# A nanobody against the Bartonella antitoxin HicB

The starting design is a nanobody that rests its framework face on the strands of HicB, while its third binding loop, CDR3, reaches a neighbouring loop and helix.

Target sequence: MKYALKFIRDDNDTLLVICKDFQEFITYGNDEKEALENAKNALLTVIMGRFQDREVVSFGVRDTAYPFVEVSSLVTLKIAIHNAMVEKDLRKADLVRLLKLHPIQIDRLLDLNHATKLDALESTLIALGKEITINVQNAA

Starting design: QLQLVESGGGLVQAGGSLRLSCTASGSVKMMGWFRQGPGKEREFVAVIYLRDGSIYYVDSVKGRFTISRDNAKNTLYLQMNSLKSEDTAVYYCAAGGGAHLILKYWGKGTRVTVSS

This is the structural model for those sequences.
Amino acid sequence: MKYALKFIRDDNDTLLVICKDFQEFITYGNDEKEALENAKNALLTVIMGRFQDREVVSFGVRDTAYPFVEVSSLVTLKIAIHNAMVEKDLRKADLVRLLKLHPIQIDRLLDLNHATKLDALESTLIALGKEITINVQNAA
Amino acid sequence: QLQLVESGGGLVQAGGSLRLSCTASGSVKMMGWFRQGPGKEREFVAVIYLRDGSIYYVDSVKGRFTISRDNAKNTLYLQMNSLKSEDTAVYYCAAGGGAHLILKYWGKGTRVTVSS
Repeated sequence: MKYALKFIRDDNDTLLVICKDFQEFITYGNDEKEALENAKNALLTVIMGRFQDREVVSFGVRDTAYPFVEVSSLVTLKIAIHNAMVEKDLRKADLVRLLKLHPIQIDRLLDLNHATKLDALESTLIALGKEITINVQNAA
Repeated sequence: QLQLVESGGGLVQAGGSLRLSCTASGSVKMMGWFRQGPGKEREFVAVIYLRDGSIYYVDSVKGRFTISRDNAKNTLYLQMNSLKSEDTAVYYCAAGGGAHLILKYWGKGTRVTVSS
């Protein structure tokens, strides 16, 4: 899943980076390489902040024009879990009861830096009334 | 918890001027202005990095708008000159500067209407 970026250059070729999908997203780089690296970190920080504030996170798109940043399938599934919880007005404590998991395991489900196993993500989404459809295609 | 309060919006004729103000309740590393016109997405207007004073504008306002700050009053200004009907929007003050310079704090906005 990809999120479109906008670069705004100054006279010294430094770059301000914004993302229309997230109003709080702003970062900066001294060149394009640094701007993209900072944008990747800023995106994860923005998503984690929305998780903490119980705000909906827009999904990225399959394709968009450069510049963009991408999130992994793991992050995408965690966004789906979070958005389902917001939709149903469920908190972590409700997931503890629903899934019969330890609170630390629930914390890890919503931690973008934790490599949660796929079967745990799938089981959680099913319990939240969601279905995963996987499509694998040839790279363009 | 940082709070941002905007003021200075109003009705003005095309070619006119307005000055927007935003007062922050605490210390920040970056402040800026964004706007949302009727039926449009929010767009970047201007930002200042307070550490080094770097300033960025969207191209459509360059030469017409000037961002500035009064450090003693903890207040950000946006001087808007040569206003056009396309500048009609709700203008939002935003501030931040935590990890990766995220704009975490937003004001409620001040409305600017430019009539022809």

Numbering is sequential along each chain, not by an antibody scheme. Binder Met30, Phe44 and Val47 cover a hydrophobic patch of target Ile8, Leu16 and Ile26, while binder Arg42 and Trp106 meet target Gln23. All substitutions are in the binder, as is any residue not assigned to the target. The structures and binding effects here are computed, not measured.

## CDR3 and the target's strands

What happens when p.Leu101Asp accompanies p.Leu103His? Leu101 touches target Tyr28; Leu103 lies against target Ile26 and shares a backbone hydrogen bond with target Glu24. Predicted affinity is lower than the starting design's. No reliable pose emerges, perhaps because these polar replacements suit the hydrophobic surface poorly.

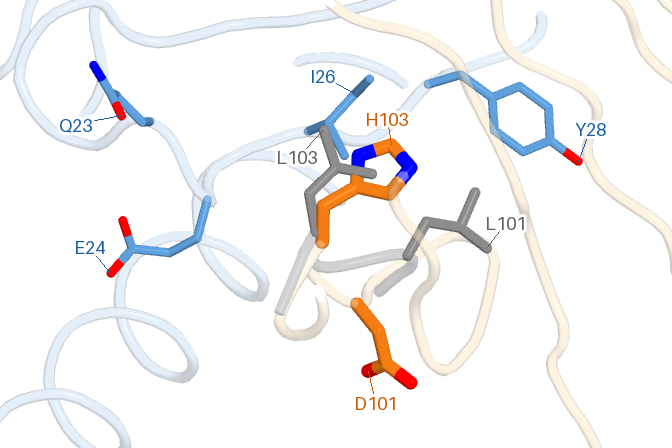
p.Leu101Asp and p.Leu103His near target Glu24, Ile26 and Tyr28, with old side chains gray, new ones orange and target residues blue. Only one of the repeated predictions is pictured each time, with dashes for its possible hydrogen bonds; the text counts only contacts that most of the models share.

How does p.Tyr56Leu fare with p.His100Ile? Tyr56 contacts target Asp10 and Leu16 and hydrogen-bonds to target Thr14; His100 meets target Asn41 and Ala42. The pair is predicted to diminish binding. Its placement is uncertain, and losing either polar ring could be responsible.

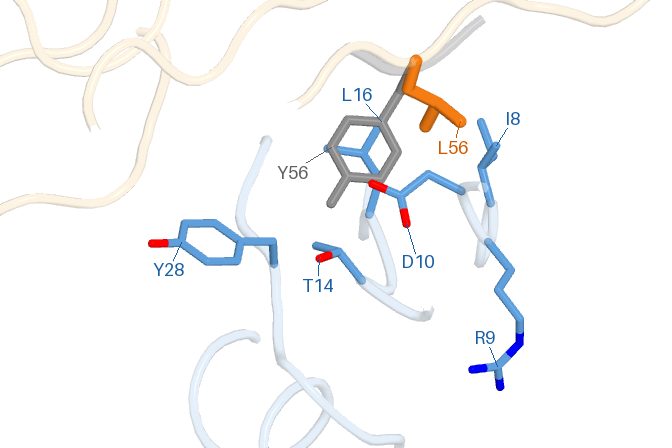
p.Tyr56Leu near target Asp10, Thr14 and Leu16.

What does p.Ile102Trp do? Ile102 sits among target Glu24, Ala42, Thr45 and Val46. Predicted affinity is lower, with no dependable pose. Tryptophan is probably too bulky for this space between loop and helix.

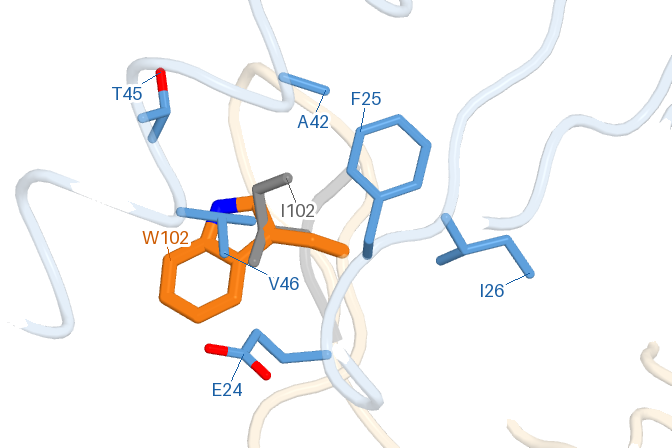
p.Ile102Trp among target Glu24, Ala42, Thr45 and Val46.

What follows from p.Tyr56Thr with p.Leu101Val? The tyrosine bonds to target Thr14, and the leucine touches target Tyr28. Predicted affinity is about the same, so the starting design stays. Thr56 lacks that bond but contacts target Ile8, Asp10 and Leu16, which may compensate; Val101 only grazes target Ile26.

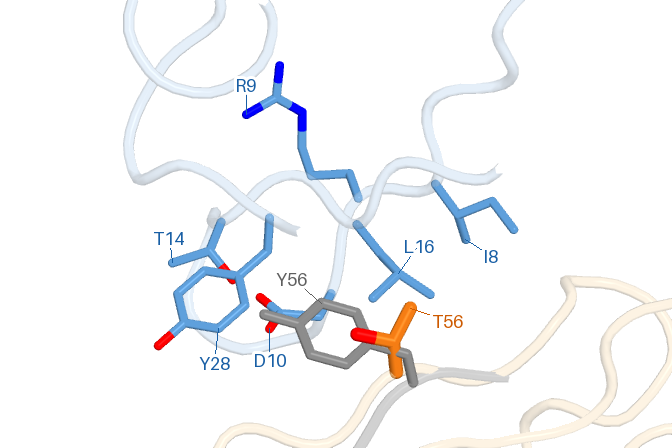
p.Tyr56Thr beside target Ile8, Asp10 and Leu16.

And p.Tyr56Val with p.Leu103Tyr? The original side chains lie against target Leu16 and Ile26, respectively. These substitutions are predicted to diminish binding. The binder cannot be placed reliably, leaving the cause open.

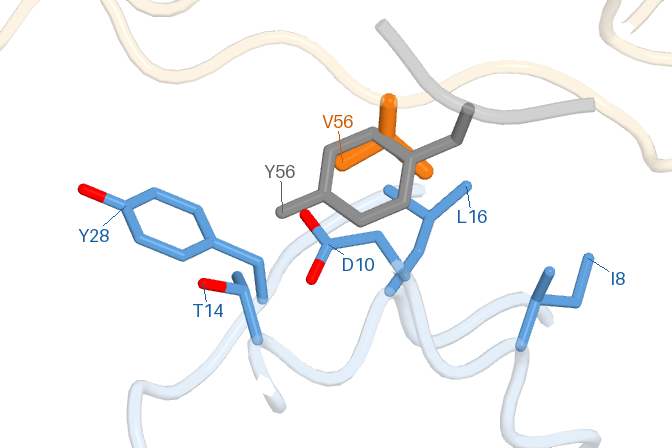
p.Tyr56Val near target Asp10, Thr14 and Leu16.

How do p.Leu101Tyr and p.Leu103Lys act together? The leucines cover target Tyr28 and Ile26. Predicted binding is essentially unchanged. Tyr101 brushes the target, Lys103 makes no lasting contact, and Ile102 leaves target Ala42 and Thr45. New contacts may offset this: Phe44 reaches target Ile26, and His100 hydrogen-bonds to target Thr27.

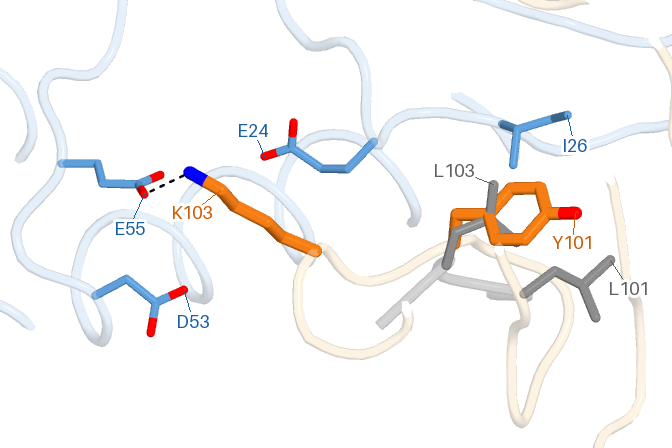
p.Leu101Tyr and p.Leu103Lys with target Glu24 and Ile26, the old binder overlaid on the new pose.

What if p.Tyr56Leu is paired with p.His100Leu? Tyr56 bonds to target Thr14, while His100 rests by target Ala42. Predicted affinity is lower and the pose unresolved. Neither leucine side chain can form hydrogen bonds, which may matter here.

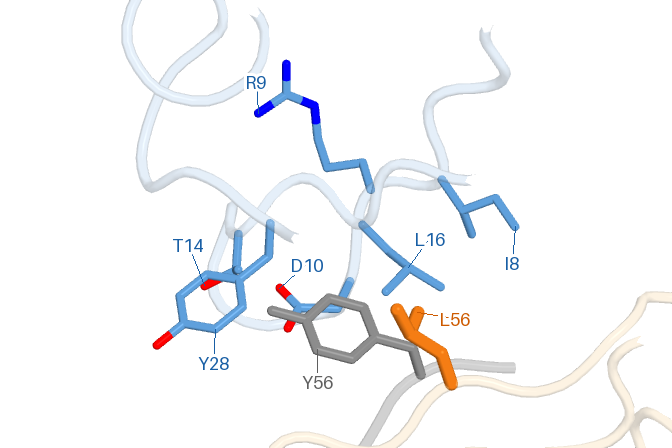
p.Tyr56Leu beside target Asp10, Thr14 and Leu16.

What does p.Leu103Thr do alone? Leu103 engages target Glu24 through its backbone and covers target Ile26. The substitution is predicted to diminish binding, and no trustworthy pose results. Leucine's shape may help seat the backbone, although the lysine design suggests that other contacts can compensate.

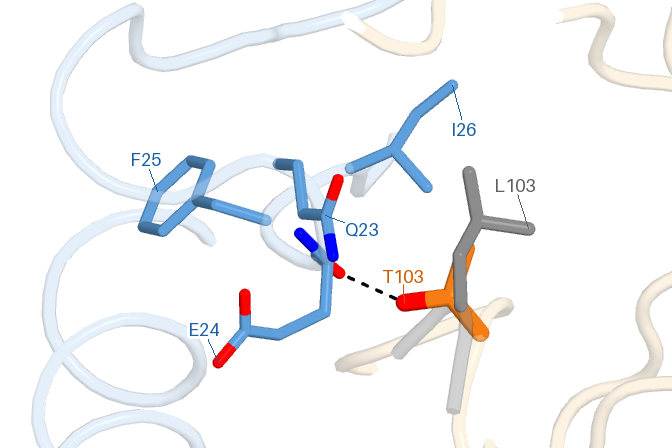
p.Leu103Thr near target Glu24 and Ile26.

How about p.Val47Arg with p.Tyr56Val? Both original residues touch target Leu16, and Val47 also meets target Ile26. Predicted affinity is lower, with the placement in doubt. Burying a charge against this patch is plausibly costly, but arginine's effect is not isolated.

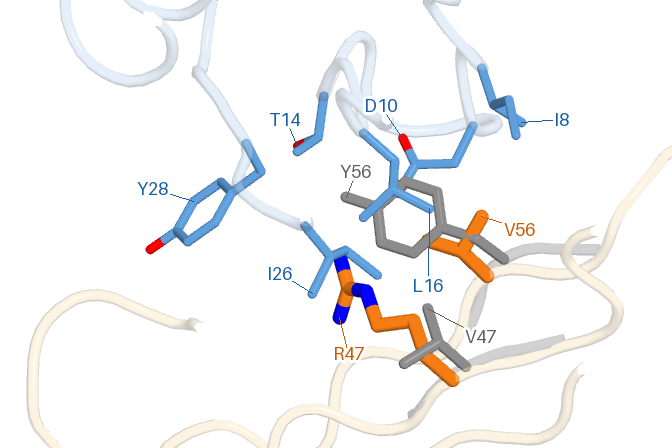
p.Val47Arg and p.Tyr56Val near target Thr14, Leu16 and Ile26.

What comes of p.Tyr56Arg with p.Ala99Pro? Tyr56 spans target Asp10, Thr14 and Leu16; Ala99 has no persistent partner. Predicted affinity holds about level. Arg56 and Lys62 form salt bridges with target Asp10 and Asp11, respectively, and Phe44 gains target Ile26. These may balance the loss of tyrosine's hydrogen bond and of Val47's contact with target Leu16. Pro99 remains unengaged.

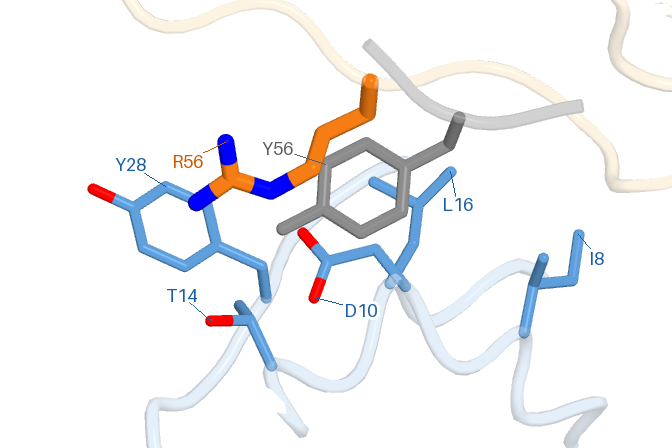
p.Tyr56Arg beside target Asp10, Thr14 and Leu16.

What does p.Leu103Tyr do by itself? Leu103 adjoins target Glu24 and Ile26. Predicted affinity is lower, without a settled pose. The ring may fit poorly, and this substitution could account for the earlier result with p.Tyr56Val.

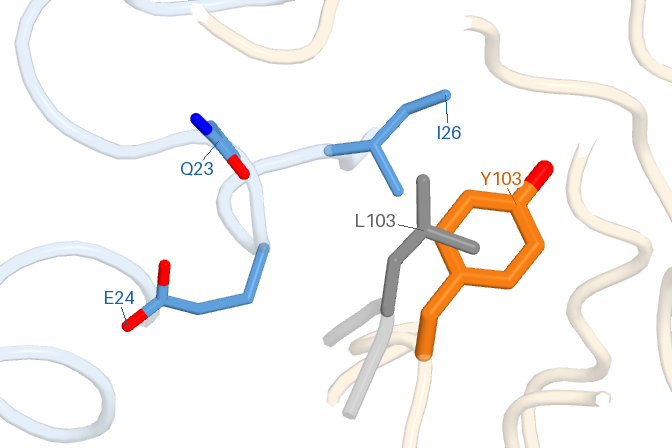
p.Leu103Tyr near target Gln23, Glu24 and Ile26.

## Around target Ile26

How does p.Val47Tyr combine with p.Leu101Met? Val47 touches target Leu16 and Ile26, and Leu101 meets target Tyr28. Predicted binding is comparable to that of the starting design, still the best so far. Tyr47 keeps both partners, suggesting room for a larger side chain, while Met101 skims target Ile26.

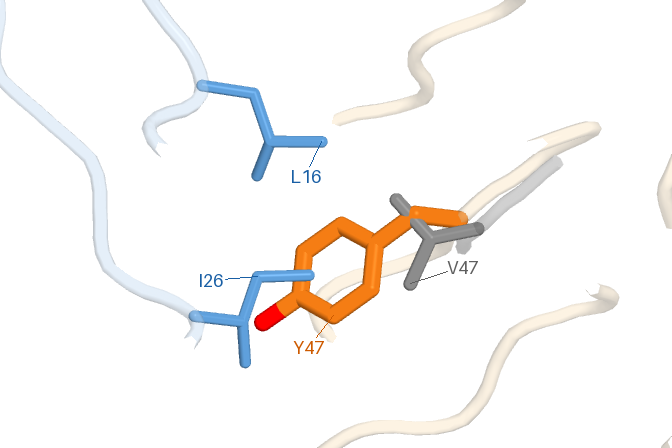
p.Val47Tyr beside target Leu16 and Ile26.

What is the effect of p.Ile102Pro? Ile102 lies between target Glu24 and the target helix. Predicted affinity is much higher, making this the best design so far. Pro102 retains target Glu24, Thr45 and Val46. His100 now hydrogen-bonds to target Thr27 and joins Ala99 against target Tyr28, which Tyr49 releases. Proline restricts the backbone and probably holds CDR3 in a shape that suits the strand.

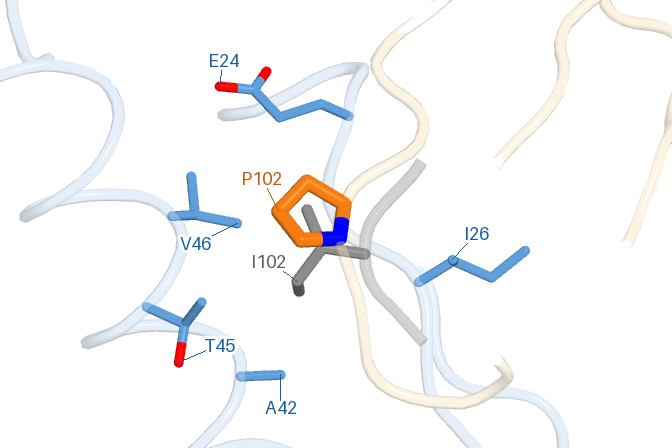
p.Ile102Pro among target Glu24, Thr45 and Val46.

With Pro102 in place, what do p.Met30Leu and p.Val47Leu do? Both original residues contact target Ile26, and Val47 also touches target Leu16. The pair is predicted to boost binding and is carried forward. The leucines keep those partners, and Tyr49 regains target Tyr28. A closer hydrophobic fit is plausible, though neither substitution can be credited alone.

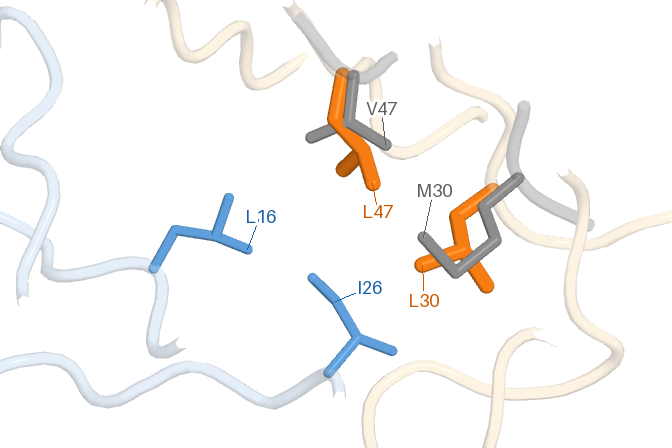
p.Met30Leu and p.Val47Leu beside target Leu16 and Ile26.

## The CDR2 region and CDR3 along the strands

How does p.Tyr56Phe fare with p.His100Asp? In the best design so far, Tyr56 bonds to target Thr14, and His100 engages target Thr27 and Tyr28. Predicted affinity is lower. Phe56 stays in contact, Asp100 barely reaches target Thr27 and Asn38, and Leu47 loses target Leu16. The missing hydrogen bonds are a likely cause.

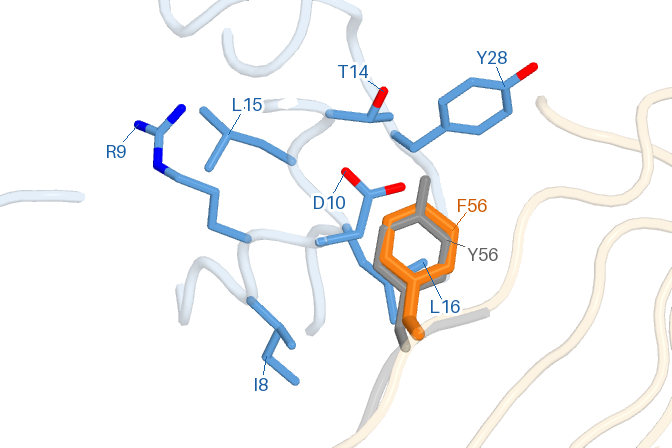
p.Tyr56Phe near target Asp10, Thr14 and Leu16.

What about p.Ile55His? Ile55 only brushes target Asp10. Predicted affinity is little changed, and the substitution is not kept. His55 makes the same glancing contact, suggesting a peripheral position.

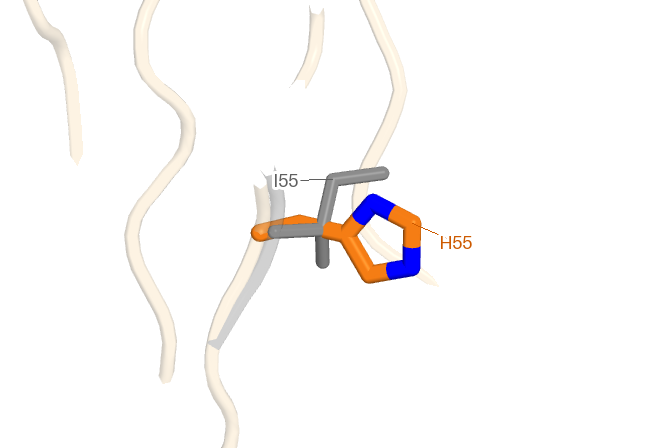
p.Ile55His, with no target residue near enough to draw.

What happens with p.Tyr49Leu and p.Tyr56Val? Tyr49 covers target Leu16 and Tyr28; Tyr56 contacts target Ile8, Asp10 and Leu16 and bonds to target Thr14. The pair is predicted to diminish binding greatly. Leu49 keeps only target Tyr28, and Val56 loses the hydrogen bond. His100 also releases target Thr27 and Tyr28, and Phe44 loses target Ile18, so the tyrosines together may brace the wider interface.

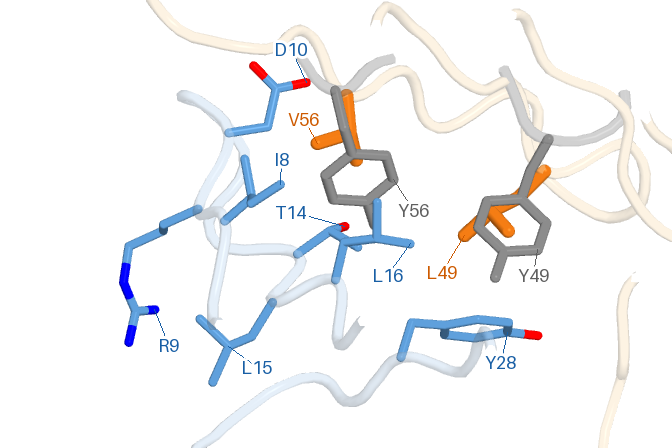
p.Tyr49Leu and p.Tyr56Val near target Thr14, Leu16 and Tyr28.

How do p.Asp52Lys and p.Leu101Gly play out? Asp52 has no stable partner, and Leu101 now only grazes target Ile26. Predicted affinity is higher, and both are kept. Lys52 lightly touches target Tyr28, while Gly101 forms a backbone hydrogen bond with target Ile26. Ala99 leaves target Tyr28, and Pro102 leaves target Thr45 and Val46. Glycine's flexibility may permit a worthwhile trade of packing for backbone pairing, though lysine could also contribute.

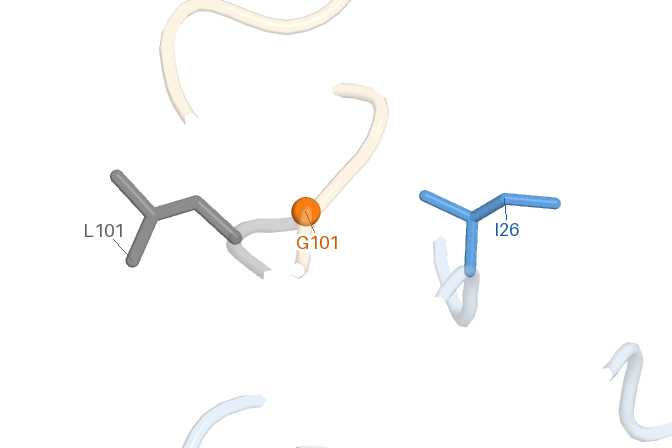
p.Leu101Gly beside target Ile26.

## What HicB wants from a binder

The best design overall carries p.Met30Leu, p.Val47Leu, p.Asp52Lys, p.Leu101Gly and p.Ile102Pro. Its predicted affinity is much higher than the starting design's, and its interface is modelled with confidence.

Final design: QLQLVESGGGLVQAGGSLRLSCTASGSVKLMGWFRQGPGKEREFVALIYLRKGSIYYVDSVKGRFTISRDNAKNTLYLQMNSLKSEDTAVYYCAAGGGAHGPLKYWGKGTRVTVSS

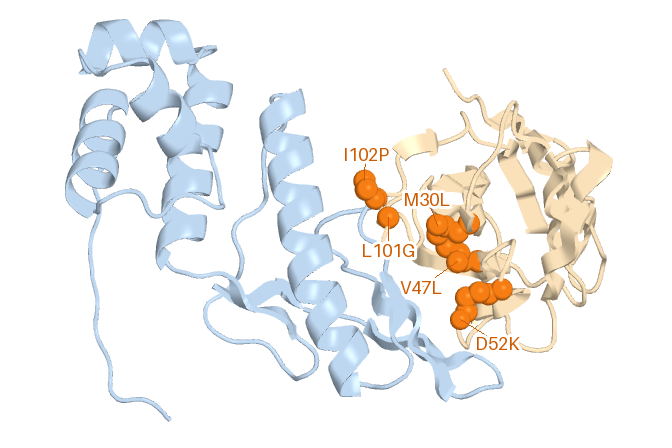
The final complex, with the target pale blue, the binder pale orange and substituted side chains as orange spheres.

The predictions favor hydrophobic cover for target Ile8, Leu16, Ile18 and Ile26, supplied by Leu30, Phe44 and Leu47. Alongside, Tyr49 lies against target Tyr28 and Tyr56 bonds to target Thr14, although threonine and arginine at 56 are tolerated in paired substitutions. Arg42 and Trp106 hold target Gln23 but are never varied.

In CDR3, the predictions favor residues that position the backbone: proline at 102, the clearest single gain, between Gly101 and Leu103, which pair with the backbone of target Ile26 and Glu24. His100 adds a hydrogen bond to target Thr27.

They disfavor tryptophan at 102 and threonine or tyrosine at 103. Paired substitutions also argue, less directly, against arginine at 47, aspartate at 101, replacing His100, or removing the aromatic rings at both 49 and 56.